A valine on a helix, one turn beyond a pair of aspartates, marks the binding site on the target, a CopG-family ribbon-helix-helix protein from Actinomycetota.

Target sequence: MATTRSRRGDRPPSQRRDVGLTVPRWVKAELLDAAAALDRSAGEWVLAAAEEYGRALHDALAEVEVRRRPRVDDATFTALELTPDERDALDDQAVACGLNRSAFVTSVSRLALGEELDAVVAPLVEPG

Starting minibinder, 82 residues: SNWEEVAELAKEFRKKVRGVKSIKDLSAEGKKLMAKIMKMAKIDEETFLDFLRKEYGFKEDEDKGKSNKEILREVKEEVKNQ

Computed backbone of the complex, before any changes:
């Protein structure tokens, strides 16, 4: 039985939209489980991961040559529900790390899932 | 760490790309921001061009004329000589 209420049909000033990216399938599965464990959406979980680990990721990458991002083995599409402001902030953080959206999200998610910084950084600096 | 500074520059750059679909159409201020971001974040050209295309909606290379990579290099040199 759905006990929904009428809402005032107002739309918020910033609506959440699906923001697309690709991540390894295992990363998607683990981040969804982690988000659900905290009663968060995947988008909320990823934003928190970026806030917590983005600086460390940036600092590690600033000391190495950054190449085209790693190919994403066993990659799958993932949609995050984010406001335009949240999407833009995430993309600004990715650019600041020298990464596209997918590589940035994958990396901070792996850090938030407990992987070591060196292991997360290694695929981002493939030899040319 | 300059992460917060570069992220703020990226935010300002996003404002300069509003309605822009090609590097050659960036304002002088947009070109300067782009060059500074790429230098400070150490973004390689291919990663940055990919970001412009996928996230900012920039056009692909045209069959005739200079490639976006060539245009990007010219803009970086132009800003360097200021």
């Amino acid at each position: 039985m759905a006990t929904t209420r009428s809402r005032r049909g107002d739309r918020p000033p910033s609506q959440r939209r699906d923001v697309g990216l690709t991540v390894p399938r295992w990363v998607k599965a683990e981040l969804l489980d982690a988000a659900a464990a905290l009663d968060r959406s995947a988008g909320e979980w990823v934003l928190a991961a970026a806030e917590e680990y983005g600086r460390a990721l940036h600092d590690a990458l600033a000391e190495v040559e950054v190449r085209r991002r790693p190919r994403v083995d066993d990659a799958t599409f993932t949609a995050l529900e984010l406001t335009p402001d949240e999407r833009d902030a995430l993309d600004d953080q990715a650019v600041a790390c020298g990464l596209n959206r997918s590589a940035f999200v994958t990396s901070v998610s792996r850090l938030a899932l407990g992987e070591e910084l060196d292991a997360v950084v290694a695929p981002l600096v493939e030899p040319g | 760490s300059n992460w917060e500074e570069v992220a703020e520059l990226a935010k300002e750059f996003r404002k300069k790309v509003r309605g822009v679909k090609s590097i050659k159409d960036l304002s002088a201020e947009g070109k300067k921001l782009m060059a500074k971001i790429m230098k400070m974040a150490k973004i390689d050209e291919e990663t940055f061009l990919d970001f412009l295309r996928k996230e900012y909606g920039f056009k692909e290379d045209e069959d005739k004329g200079k490639s976006n990579k060539e245009i990007l290099r010219e803009v970086k040199e132009e800003v360097k000589n200021q």

Every structure and every change in binding here comes from prediction, not measurement.

That valine, V95, initially meets A10 of binder helix 1 and F51 of helix 3. Binder R14 pairs with target D88 and D92, while binder W3 lies against target G54, R55, H58, Q93 and A96. Each mutant is made from, and compared with, the best binder so far, called the incumbent.

What S1→D, R14→M, F51→V and E55→K do is sharply reduce predicted binding. No reliable pose emerges, so only the old contacts offer clues. The edits remove the charges that paired with target D88, D92 and R101, along with the ring covering V95, and any of these losses could matter.

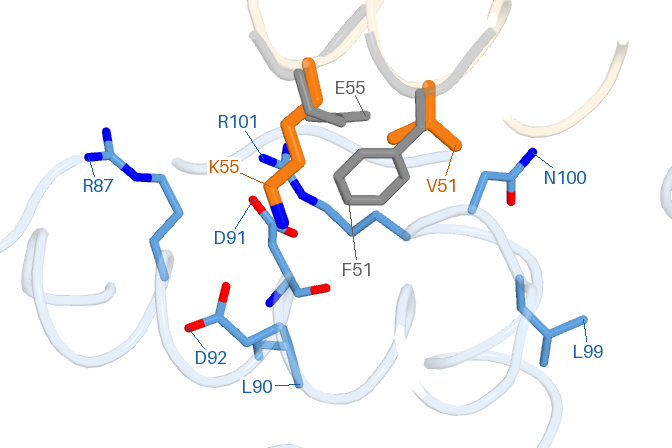
F51→V and E55→K are overlaid on the incumbent's pose near target D91, N100 and R101, with old side chains gray, new ones orange and target residues blue. Each close-up shows one of several predicted models, with close polar atoms joined by dashes; the description keeps to bonds found in a majority of the models.

The binder is changed by W3→M, A10→N, F51→Y and E55→S. Enhanced predicted binding follows, and this mutant becomes the incumbent. Binder N10 hydrogen-bonds to target D92, and binder S55 to target D91 and R101, plausibly relieving repulsion between the old glutamate and D91. Binder M3 and Y51 keep much of their predecessors' packing. No single edit can be credited.

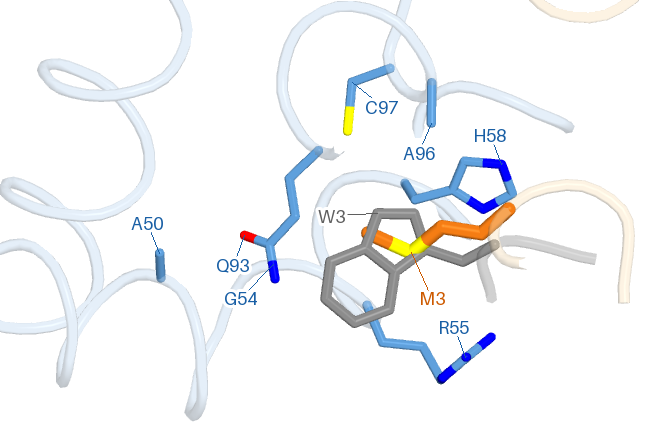
W3→M is shown among target R55, H58, Q93 and A96.

Modeled next are N2→V, M3→S, A41→L and Y51→N, which appear to impair binding severely. The complex cannot be placed with confidence. Short polar side chains probably cannot replace the methionine against target R55, H58 and Q93 or the tyrosine against V95, and leucine in helix 2 may crowd target A96.

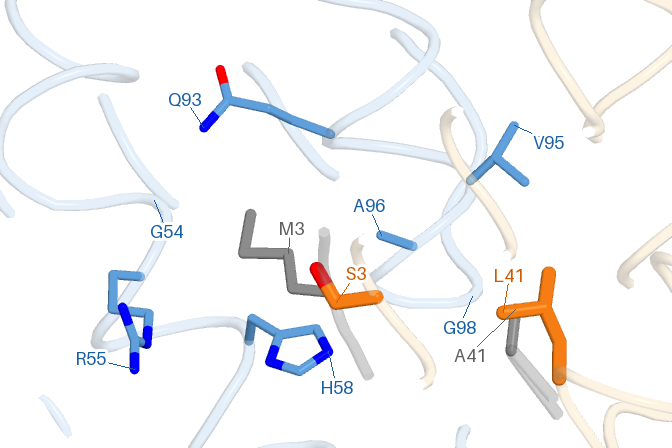
M3→S and A41→L are shown with target H58, Q93 and A96.

The predicted outcome of E4→Q and D50→L is no real change in binding, and neither is kept. Helix 1 gives up its salt bridge to target R55, while the new leucine in helix 3 settles against target N100. The two effects may cancel, or both may be small.

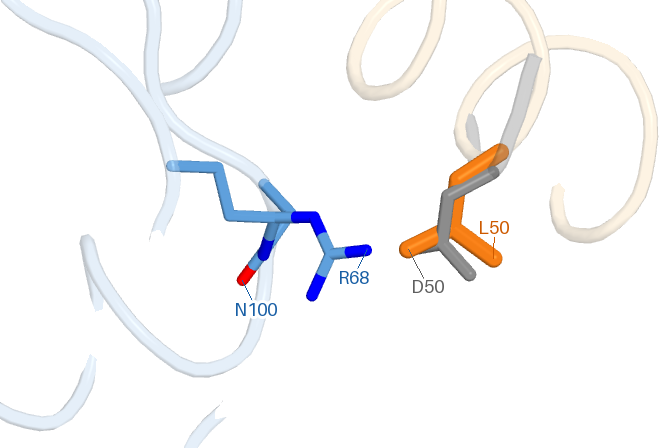
D50→L is shown beside target R68 and N100.

Computed against the incumbent, R14→K with K42→D is strongly negative for binding. The mutant has no dependable pose. Lysine keeps the charge facing target D88 and D92 but lacks arginine's broad, forked end, which suits bridging carboxylates. The loop aspartate may equally be responsible, since it replaces a lysine that bonded to the backbone of target V64.

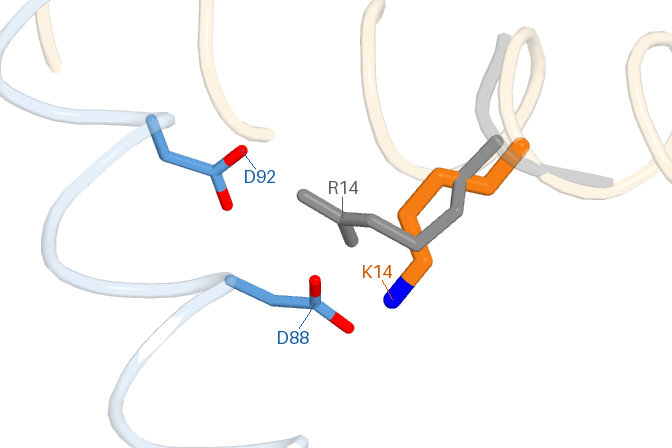
R14→K is overlaid on the incumbent's pose beside target D88 and D92.

What S1→Q, R14→Y, I43→Q and D44→K do is greatly weaken modeled binding. The pose is again uncertain. Tyrosine cannot form salt bridges with target D88 and D92, and glutamine puts a polar group where the binder's loop rested an isoleucine on target G98.

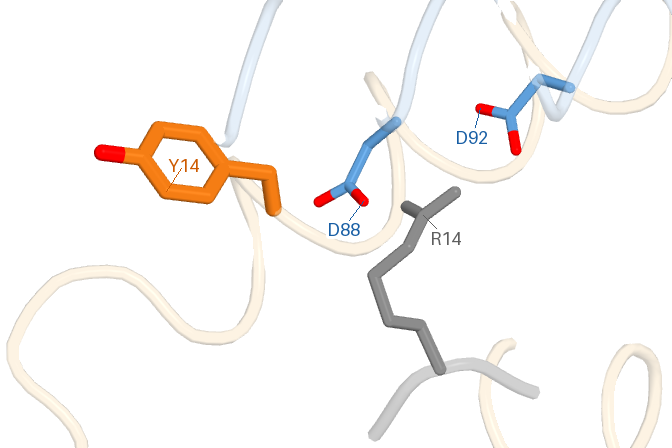
R14→Y is overlaid on the incumbent's pose beside target D88 and D92.

The binder is changed by A7→V, R14→M, K42→I and S55→D. What follows is a large predicted impairment. The pose shifts, the methionine only grazes target D88 and D92, and the loop's bond to target V64 disappears. The new aspartate pairs with target R101 but sits near D91, probably restoring the earlier repulsion.

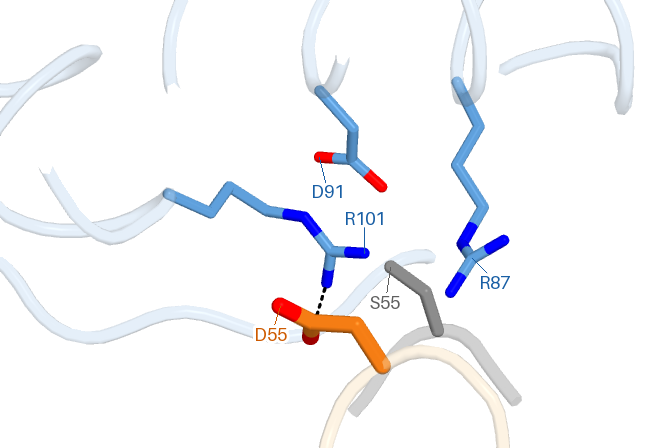
S55→D is shown with target R87, D91 and R101.

Modeled in this case are A41→V and S55→G, which appear to impair binding. The valine reaches target V95 as well as A96, but neighboring binder K42 loses its bond to the target V64 backbone. Glycine, lacking a hydroxyl, forfeits the hydrogen bonds to target D91 and R101.

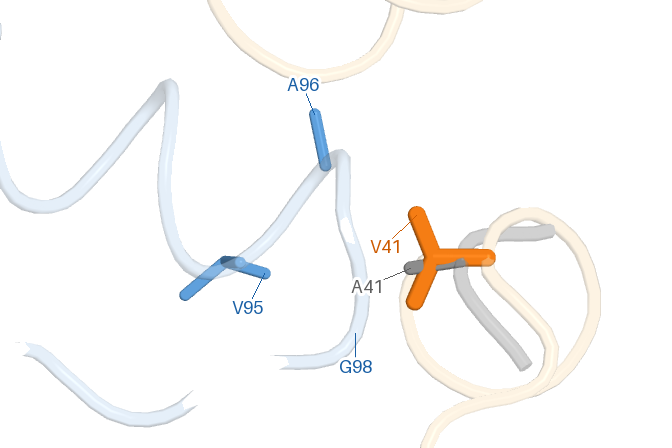
A41→V is shown against target V95, A96 and G98.

The outcome of V6→I and A7→I is a predicted gain in binding, and both edits pass into the new incumbent. In helix 1, I7 rests on target D92, which alanine hardly reached, while I6 stays on target A96. Larger nonpolar side chains may fill the gap between the helices better, outweighing a lost hydrogen bond to target R101.

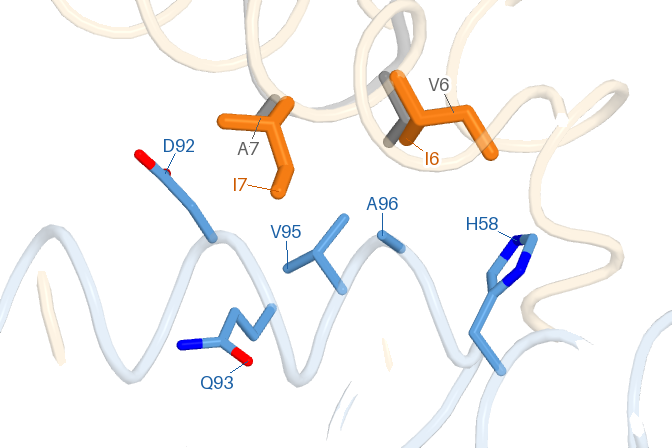
V6→I and A7→I are shown facing target D92, Q93, V95 and A96.

Computed against the incumbent, A41→I with T47→L is heavily negative for binding. The isoleucine adds contact with target V95, but the leucine in helix 3 meets target R69 instead of L99 and N100. Hydrogen bonds to target H58, A62 and D91 vanish, suggesting that the added bulk disturbs the wider fit.

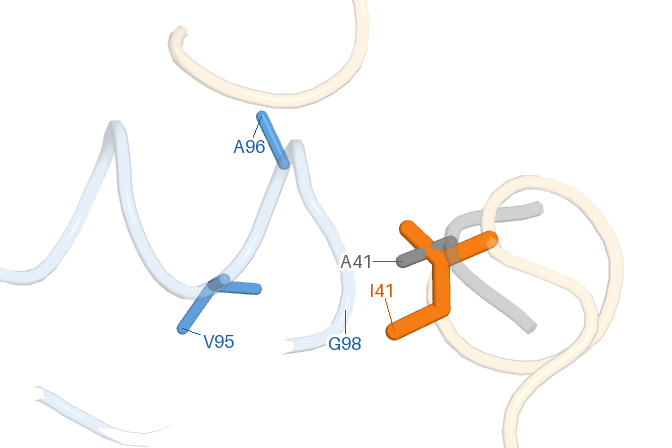
A41→I is shown against target V95, A96 and G98.

What E46→W and Y51→R do is reduce predicted binding. Both lie in helix 3. Tryptophan still touches target R69 but cannot pair with its charge. Arginine retains target V95 and bonds to the L99 backbone, yet leaves D91, and may cover this patch less well than a ring.

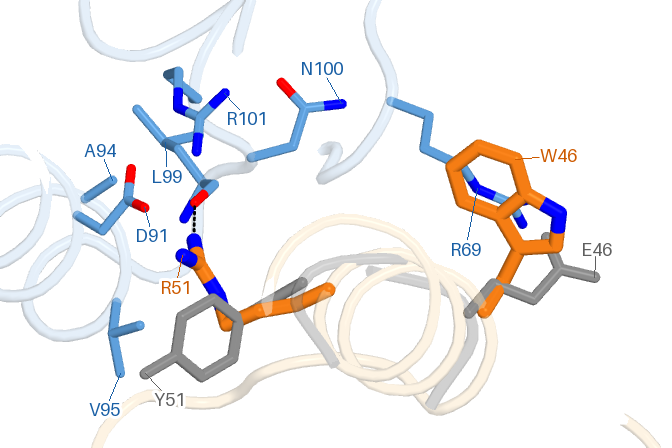
Y51→R and E46→W are shown with target R69, D91, V95 and L99.

The binder is changed by E46→D and K54→E. Enhancement of modeled binding follows, making this mutant the incumbent. The lysine had no lasting partner, whereas the glutamate hydrogen-bonds to target N100 and S102 and the backbone of R101 and S102. A carboxylate suits the free backbone NH groups at the start of a helix, so this is the likelier source of the gain. The aspartate stays against target R69 without the salt bridge.

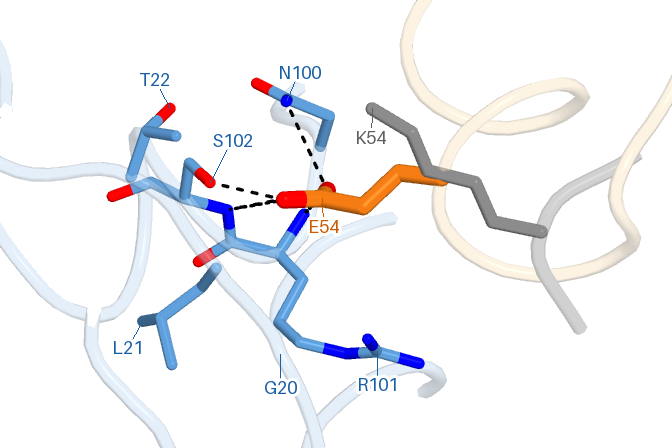
K54→E is shown beside target N100, R101 and S102.

Modeled here are M3→S and N10→F, which appear to impair binding greatly. Phenylalanine spreads over target D91, D92 and V95 but sacrifices the hydrogen bond to D92. Serine keeps only target H58, and binder E4 loses its salt bridge to target R55, suggesting that the start of helix 1 loosens.

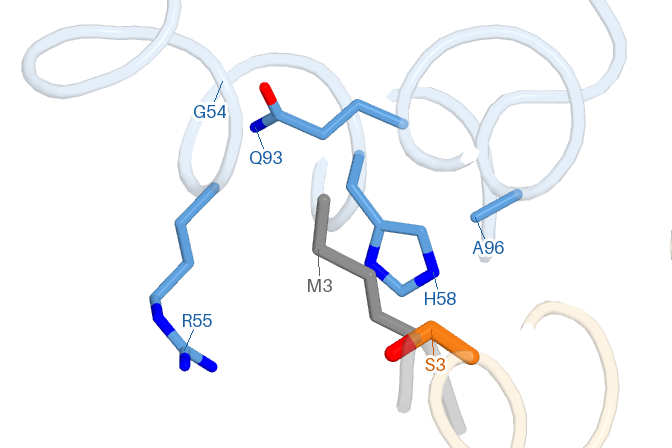
M3→S is shown among target R55, H58 and Q93.

The outcome of R14→D and D50→E is a predicted loss of binding. The aspartate makes no stable contact with target D88 or D92, as expected of like charges. In helix 3, the longer glutamate keeps target N100 but loses the salt bridge to R69.

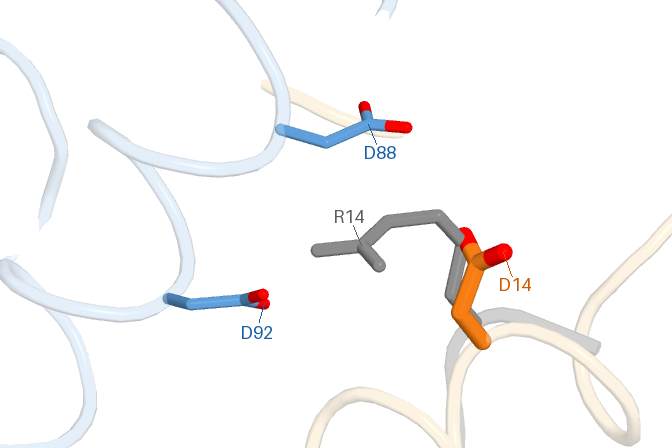
R14→D is shown opposite target D88 and D92.

Computed against the incumbent, the set S1→M, I6→P, I7→F and K11→N is negative for binding. Phenylalanine extends to target Q93, but proline loses V95 and may distort helix 1. The binder's first residue no longer bonds to target H58, and binder K42 releases target A62, V64 and R67.

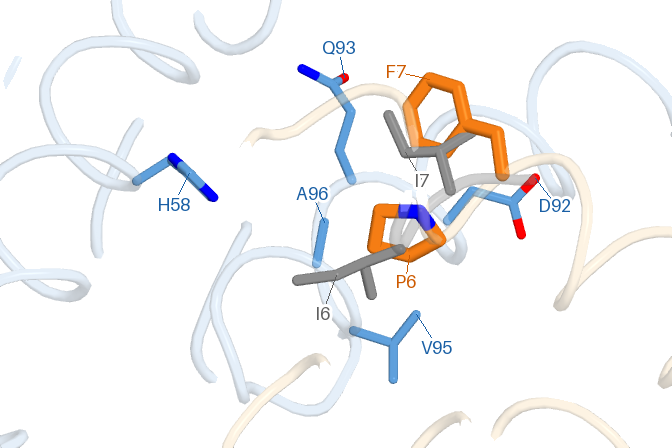
I7→F and I6→P are shown facing target D92, Q93, V95 and A96.

What Y51→M and E54→R do is lower predicted binding. Methionine holds target V95 but not N100. Arginine makes none of the glutamate's hydrogen bonds to target N100, R101 and S102. Like the original lysine it finds no steady partner, which supports a preference for an acid here.

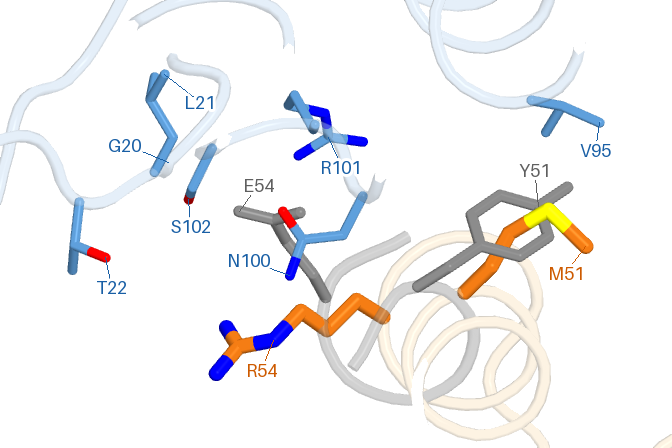
E54→R and Y51→M are shown with target V95, N100, R101 and S102.

The best design overall carries W3→M, V6→I, A7→I, A10→N, E46→D, F51→Y, K54→E and E55→S. Its interface is confidently modeled, and it is predicted to bind far better than the start.

Final sequence: SNMEEIIELNKEFRKKVRGVKSIKDLSAEGKKLMAKIMKMAKIDEDTFLDYLRESYGFKEDEDKGKSNKEILREVKEEVKNQ

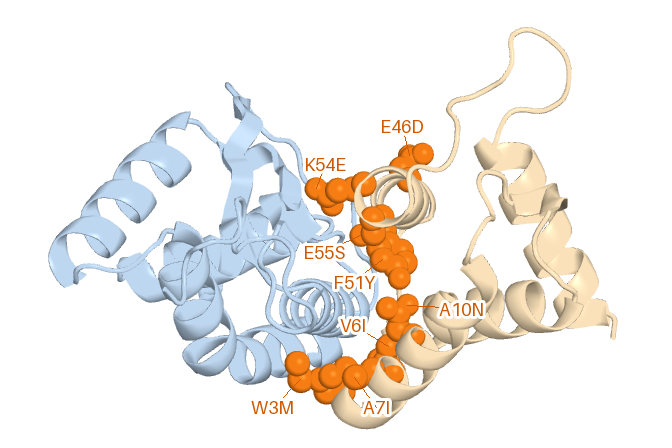
The final complex is shown with the target pale blue, the binder pale orange and side chains that differ from the start as orange spheres.

Because the edits always come in groups, the preferences at individual positions are inferences. Along binder helix 1, the predictions favor a sizeable nonpolar residue at 3 against target R55, H58 and Q93, and isoleucines at 6 and 7 against V95, A96 and D92. They favor asparagine at 10 to hydrogen-bond to target D92, and arginine at 14 to bridge D88 and D92. In the binder's loop, lysine at 42 holds the target backbone at A62 and V64. Along helix 3, they favor an aromatic ring at 51 over target V95, glutamate at 54 for the N100 to S102 stretch, and serine at 55 beside D91.

The predictions argue against replacing binder R14 or K42, even when charge is preserved at 14, and against shrinking position 3 to serine, enlarging A41, putting proline in helix 1, removing the ring at 51 or placing a positive charge at 54. Extra packing is generally a poor predicted trade when it costs the surrounding hydrogen bonds and salt bridges.